Engineer: How does a nanobody hold a mostly helical patch where a few oily side chains sit among charged and polar ones? The target is BolA-like protein 1 from Rhabditida.

Target sequence: MNTSKEGSVARAIHEKLHSFFSPIHLEVVCESYMHNVPKGSEKHFRVQIVSEKFEGCSVIQRHRLVNSCLADELSGHVHALRIDAIPPSKWMGQKTPESPHCRGGGGL

Starting nanobody: EVQLVESGGGLVQAGESLRLSCAASGSISDDDVMGWYRQPPGKQREGVAAIIGDDIIIYAESVKGRFAISKANAKNTVYLQMNSLRPEDTAVYYCKVYDDNGAYWGQGTQVTVSS

Co-folded model of the target and the binder:
């Protein structure tokens, strides 16, 4: 039995988004180290996803589709998810900025 | 609160078709995502098809061209037509509604496709 779970939540997110949206670009980054959580935690993520399936969708619809796809992760392990869901027609290859470092206080 | 009831699962041979139904009770808005998920044996639950509003539909690539999601006119029933079924489509199929409060799931209906 492998007791280490580092990367397993990120891998699950990546696999689910890749399978459902067939994105031309997908970046899943764990940002927990920026938020005063235990080392190795997988609770804060940034996602940039570019998919033709977002063409014709409003920003709100794209976000709801991504959140819906990851409902199991959001109801359980993942504490926060930053989403940049982009149709190819509006993407210029830019990367989503990293979160500002957490300023302390009661963060998990 | 939304409650969901799936029906239509069963045992079929490869190449055959099934139609799943999901009846939702409670308030469903145009902004809610309705869809179908499946959990194959020994694997995590994965997305199959989703619909938001009346006309935005997404399919996983593994089912595109074989499966079709649709809504009834009242928007409280969603269907999944599954054609050209394969053994790898064997799974418990769940209906889901995702609204502002999160996900509501049905109890699941078993689909088994034998070779």
């Amino acid at each position: 039995m492998n007791t280490s779970k580092e990367g397993s939540v990120a891998r699950a997110i990546h696999e689910k988004l890749h399978s459902f949206f067939s994105p031309i670009h997908l970046e899943v980054v764990c940002e927990s180290y920026m938020h005063n959580v235990p080392k190795g935690s997988e609770k804060h993520f940034r996602v940039q996803i570019v998919s033709e399936k977002f063409e014709g969708c409003s920003v709100i619809q794209r976000h709801r589709l991504v959140n819906s796809c990851l409902a199991d992760e959001l109801s359980g392990h993942v504490h926060a998810l930053r989403i940049d869901a982009i149709p190819p027609s509006k993407w210029m290859g830019q990367k989503t900025p990293e979160s500002p470092h957490c300023r302390g206080g009661g963060g998990l | 609160e939304v409650q969901l009831v799936e029906s239509g699962g069963g045992l079929v041979q490869a190449g055959e078709s099934l139609r799943l139904s999901c009846a939702a009770s409670g308030s469903i808005s145009d902004d809610d995502v309705m869809g179908w998920y499946r959990q194959p044996p020994g694997k995590q639950r994965e997305g199959v098809a989703a619909i938001i509003g009346d006309d935005i539909i997404i399919y996983a690539e593994s089912v595109k061209g074989r499966f079709a999601i649709s809504k009834a006119n009242a928007k409280n029933t969603v269907y999944l037509q599954m054609n050209s079924l394969r053994p790898e489509d064997t799974a418990v199929y769940y209906c889901k509604v995702y609204d502002d409060n999160g996900a509501y799931w049905g109890q699941g209906t078993q689909v088994t496709v034998s070779s």

Analyst: It has to cover the nonpolar groups while leaving polar ones a partner or access to water. All structures and outcomes here are computed, from models scored at the interface, rather than measured. Numbering is sequential along each chain, not an antibody scheme.

Engineer: What do the binder mutations I56->Q, I58->E and K96->L do?

Analyst: In CDR2, I56 touches target C57, and I58 lies against target F20, F21, K53 and L65. K96 in CDR3 hydrogen-bonds to target S68. The set is predicted to impair binding. E58 loses F21 and L65, L96 touches S68 without hydrogen bonds, and Q56 keeps C57. A charge on a largely oily patch is a plausible cost, though it isn't isolated.

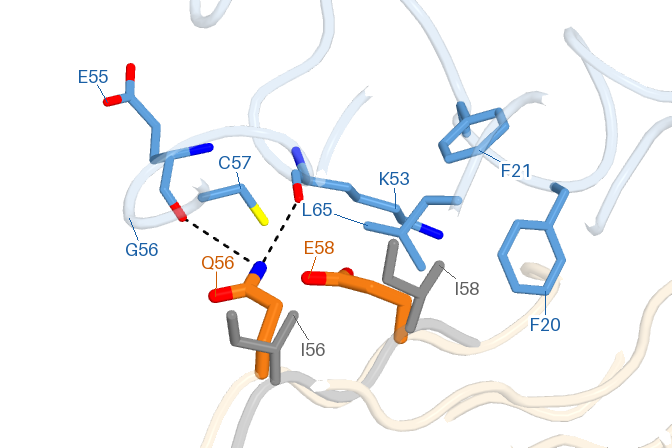
Binder I58->E and I56->Q, old side chains gray and new ones orange, with target residues including F20, K53, C57 and L65 in blue. The close-ups each come from a single predicted structure, whose polar contacts are dashed; the description keeps to bonds found in a majority of the models.

Engineer: What about D31->S, Y59->E and Y98->H?

Analyst: The backbones of D31 in CDR1 and Y59 in CDR2 hydrogen-bond to target R64 and K53, respectively. Y98 in CDR3 covers target N67, S68 and A71. This variant is inferior to the start by the score. Those contacts all persist, and S31 adds a hydrogen bond to R64, so they don't explain the result.

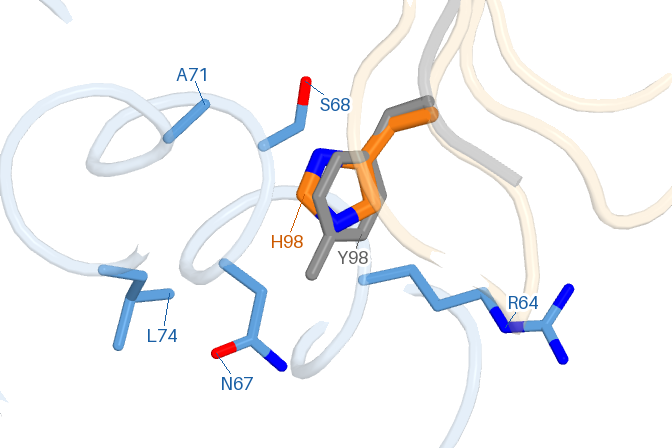
Binder Y98->H beside target R64, N67, S68 and A71.

Engineer: And K96->H alone?

Analyst: The lysine bonds to both the backbone and side chain of target S68. Replacing it is expected to enhance affinity, making this the best design so far. H96 keeps the side-chain bond, and binder Y37 gains packing and a hydrogen bond with target C69, although binder I52 loses target R64. A shorter, mostly neutral polar group may suit this spot better than a charged amine.

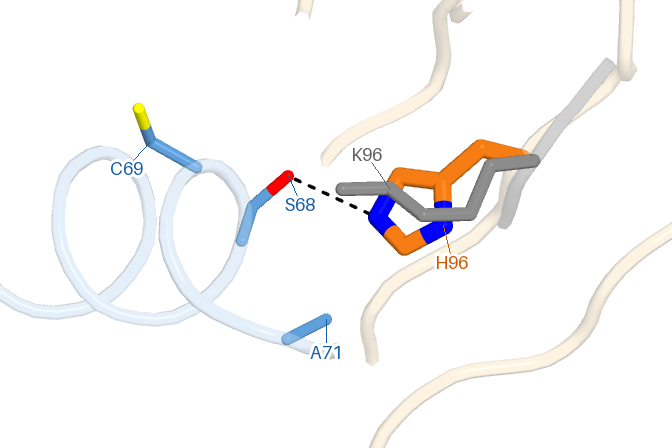
Binder K96->H beside target S68, C69 and A71.

Engineer: From there, what happens with I52->A, H96->K and N101->S?

Analyst: I52 in CDR2 rests against target Q61 and L65, H96 bonds to target S68, and N101 in CDR3 has no consistent partner. The predicted effect is strongly negative. No reliable bound arrangement emerges, so there are no new contacts to read. Restoring lysine undoes the earlier gain, and alanine probably removes useful packing.

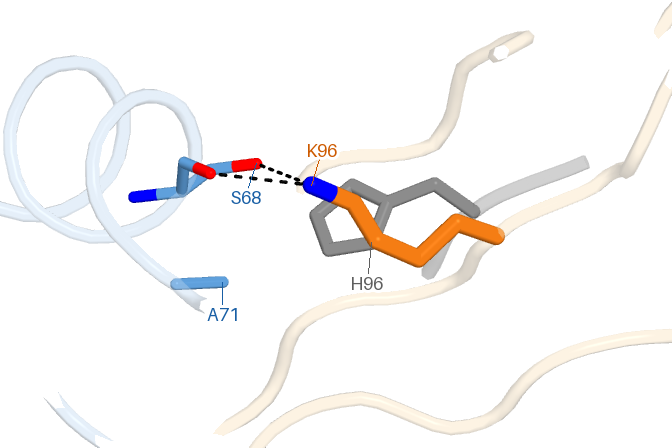
Binder H96->K beside target S68 and A71.

Engineer: How do I28->L, G102->K and A103->S fare?

Analyst: Neither I28 in CDR1 nor G102 in CDR3 has a lasting contact, and A103 only grazes target A71. The result is expected to be a stronger binder, and all three carry forward. Their own contacts stay as they were. Elsewhere, binder D31 and E61 gain salt bridges to target R64 and K53, and binder Q44 hydrogen-bonds to target E15. Binder D32 loses its bridge to R64, and some packing goes too. The benefit may be an indirect shift in fit.

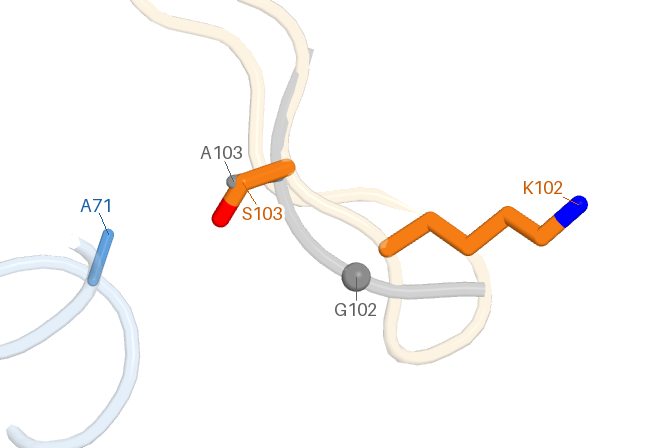
Binder A103->S and G102->K with target A71.

Engineer: What does S103->E do on that background?

Analyst: S103 just brushes target A71. This single mutation is expected to reduce affinity sharply. Glutamate makes fuller contact with A71, so more contact need not help. The larger side chain may crowd this edge, or its charge may be unwelcome near target D72 and E73.

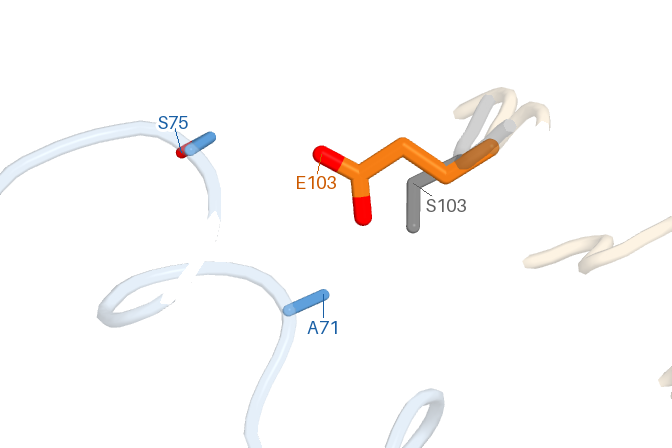
Binder S103->E beside target A71 and S75.

Engineer: What comes of D31->E, V33->I and I58->W?

Analyst: D31 forms a salt bridge with target R64, V33 in CDR1 touches target R64 and S68, and I58 meets target F20, K53 and L65. This round is far inferior by the score to the best design so far. The binder cannot be placed with confidence. Every replacement is larger, so crowding is a reasonable guess.

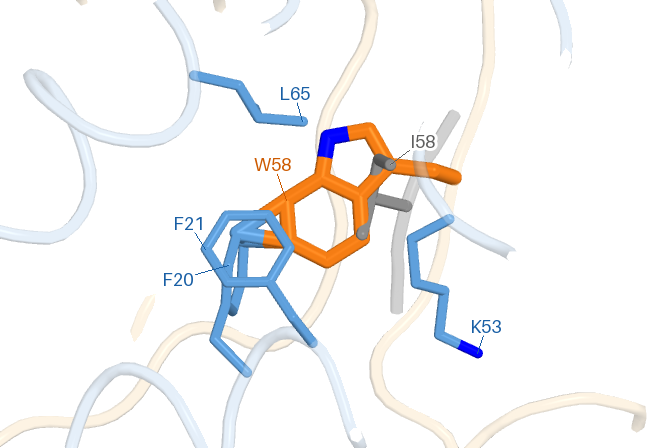
Binder I58->W with target F20, F21, K53 and L65.

Engineer: And V33->S, I52->L and I58->R?

Analyst: V33 and I58 have those same partners, while I52 now touches target Q61 and R64. Together these are predicted to impair binding severely. S33 hydrogen-bonds to target S68, L52 meets target Q61 and L65, and R58 keeps its neighbors while bonding to the target backbone at K53 and E55. However, binder Y37 and H96 lose hydrogen bonds to S68, and binder A50 leaves target F20. The new polar contacts apparently fail to repay the disruption.

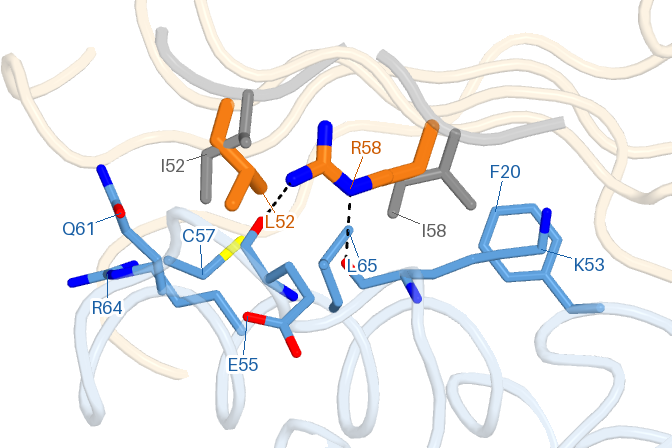
Binder I58->R and I52->L with target F20, K53, E55, Q61 and L65.

Engineer: What about I52->V, Y59->F and S103->V?

Analyst: I52 contacts target Q61 and R64, Y59's backbone bonds to target K53, and S103 skims target A71. A weaker binder is expected. V52 touches Q61 and target L65, F59 keeps the backbone bond, and V103 presses against A71. Binder D31 loses its salt bridge to R64, which may account for some of the decline.

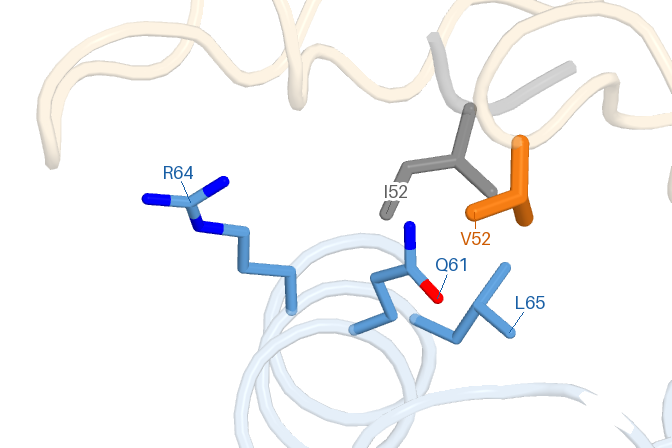
Binder I52->V beside target Q61, R64 and L65.

Engineer: How does the round with D31->Q, I58->T and S103->N go?

Analyst: D31 pairs with target R64, I58 covers target F20, K53 and L65, and S103 sits lightly by target A71. The predicted effect is negative. Neutral Q31 only grazes target Q61 and R64, T58 no longer reaches L65, and N103 rests on A71. Losing either the charge pair or the oily contact could be responsible.

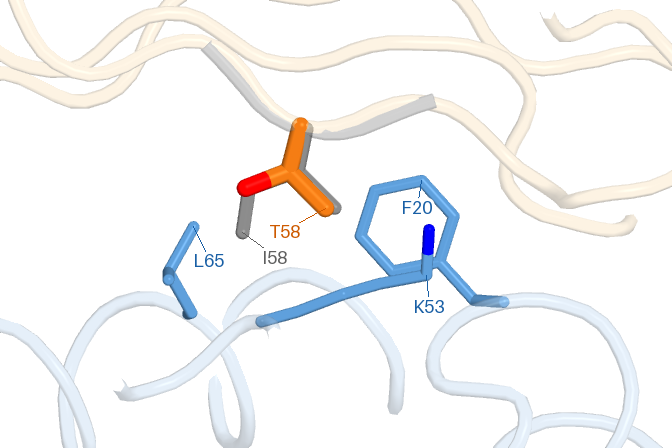
Binder I58->T beside target F20, K53 and L65.

Engineer: Suppose I58->T comes with Y59->F and H96->F?

Analyst: I58 and Y59 meet the target patch around K53, and H96 touches and hydrogen-bonds to target S68. The combination is expected to reduce affinity. T58 again misses target L65, F59 retains its backbone bond, and F96 touches S68 with no polar group to offer. Binder Y37 also loses a bond to S68, and binder D31 its salt bridge. Thinner packing and lost polar pairing may both contribute.

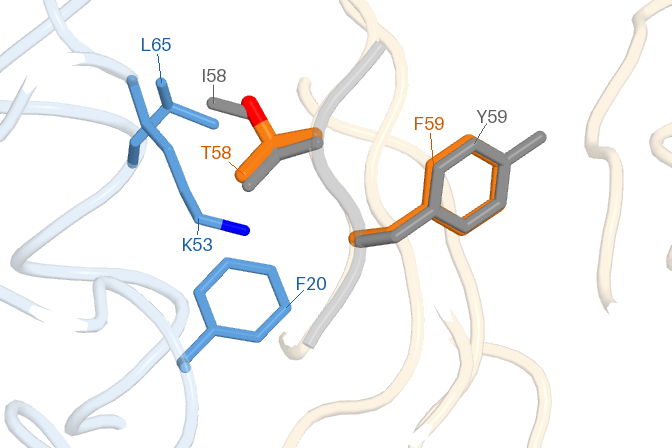
Binder I58->T and Y59->F with target F20, K53 and L65.

Engineer: What does Y98->M do alone?

Analyst: Y98 now lies along target R64, N67 and S68. Predicted binding is essentially unchanged, and tyrosine stays. Methionine keeps N67 and S68 but not R64. Binder D31 loses its salt bridge, while binder Y37 gains packing against S68. Neither the aromatic ring nor that bridge appears indispensable.

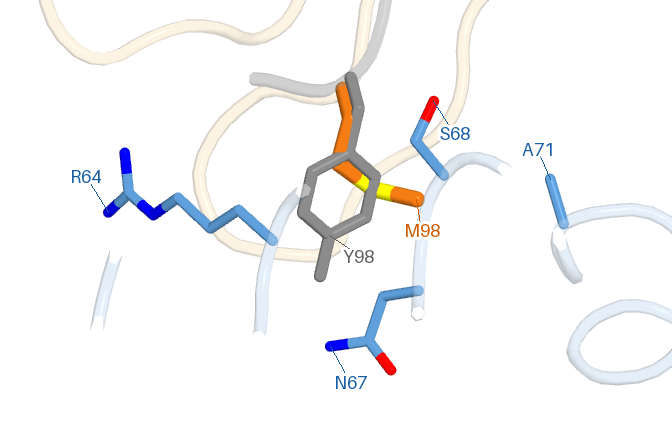
Binder Y98->M beside target R64, N67, S68 and A71.

Engineer: And I58->L, Y98->I and S103->R?

Analyst: I58 covers target F20, K53 and L65, Y98 spans target R64, N67 and S68, and S103 brushes target A71. This is expected to be a much weaker binder. L58 adds target F21 and R103 leans on A71, but I98 retains only S68. Binder D31's salt bridge and some other packing disappear. Poor coverage at 98 and bulk at 103 are plausible causes that this round cannot separate.

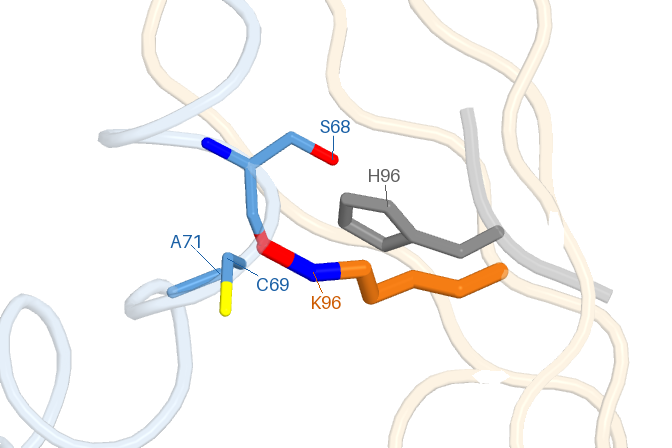
Binder H96->K beside target S68, C69 and A71.

Engineer: For H96->K, what happens when it comes with I52->D and N101->G, in the round preceding that one?

Analyst: I52 touches target Q61 and R64, H96 bonds to target S68, and N101 has no regular partner. The predicted effect is strongly negative, with no dependable placement of the binder. Lysine is already disfavored at 96, and aspartate at 52 probably sacrifices nonpolar packing.

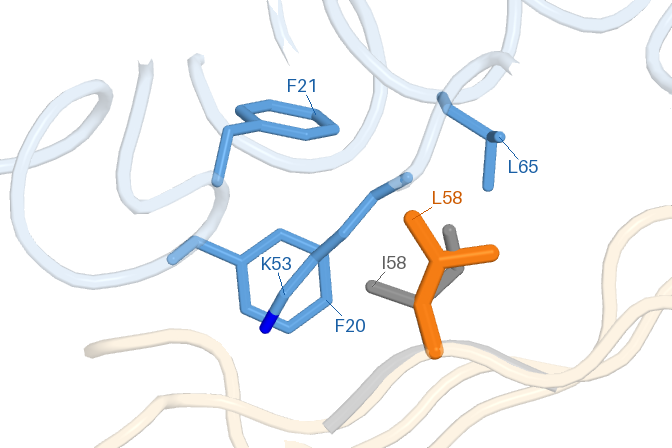
Binder I58->L beside target F20, F21, K53 and L65.

Engineer: What follows from I52->L, I56->T and H96->Q?

Analyst: I52 meets target Q61 and R64, I56 rests on target C57, and H96 bonds to target S68. The variant is superior by the score and becomes the best design so far. L52 contacts Q61 and target L65, T56 only skims C57, and Q96 bonds to the backbone of S68. Binder D54 gains a hydrogen bond to Q61, while binder V33 and Y37 give up contacts with S68. Neutral polarity at 96 and oily packing at 52 may suit the site, but no single mutation can take the credit.

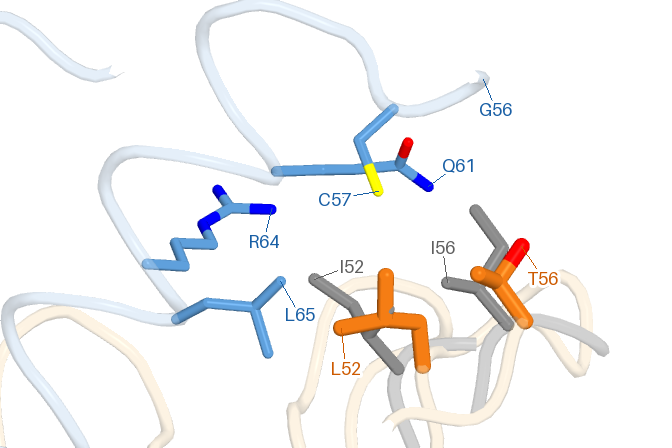
Binder I52->L and I56->T with target C57, Q61, R64 and L65.

Engineer: What about D32->A, L52->D and Y98->F?

Analyst: D32 in CDR1 has no stable contact, L52 touches target Q61 and L65, and Y98 covers target R64, N67 and S68. These are predicted to impair binding greatly. A32 remains unengaged and F98 keeps its neighbors. D52 hydrogen-bonds to Q61 but leaves L65. Binder D31 loses its backbone bond to R64, and binder E61 its bridge to target K53. Charge at 52 is the likeliest culprit, though it is never tested alone.

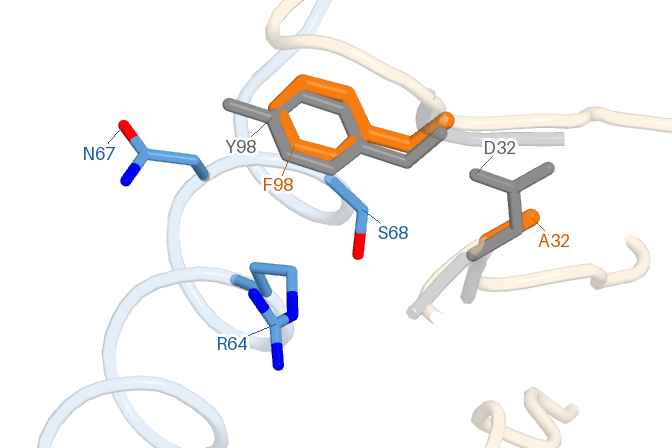
Binder Y98->F and D32->A with target R64, N67 and S68.

Engineer: Which design is best overall?

Analyst: The one carrying I28->L, I52->L, I56->T, K96->Q, G102->K and A103->S. It is far superior to the start by the score, with a confidently predicted interface.

Final sequence: EVQLVESGGGLVQAGESLRLSCAASGSLSDDDVMGWYRQPPGKQREGVAAILGDDTIIYAESVKGRFAISKANAKNTVYLQMNSLRPEDTAVYYCQVYDDNKSYWGQGTQVTVSS

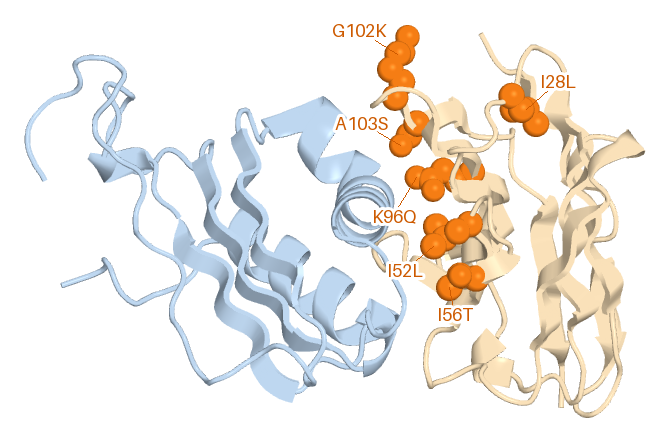
The whole final complex, with the target pale blue, the binder pale orange and side chains that differ from the start as orange spheres.

Engineer: So what does this target want from a binder?

Analyst: The predictions favor medium-sized aliphatic side chains at binder 52 and 58, covering target Q61, L65 and F20, and a largely neutral hydrogen-bonding residue at binder 96, facing target S68. Tyrosine or methionine serves at binder 98. Around that center, binder D31, E61 and R45 pair with target R64, K53 and D72, while framework Y37 bonds to the target backbone at S68 and C69.

They disfavor lysine at binder 96 relative to histidine, and glutamate at binder 103, where a small residue looks safest. Less certainly, since the evidence comes from combined mutations, they argue against shrinking or charging binder 52 and 58, or placing a bulky ring at 58.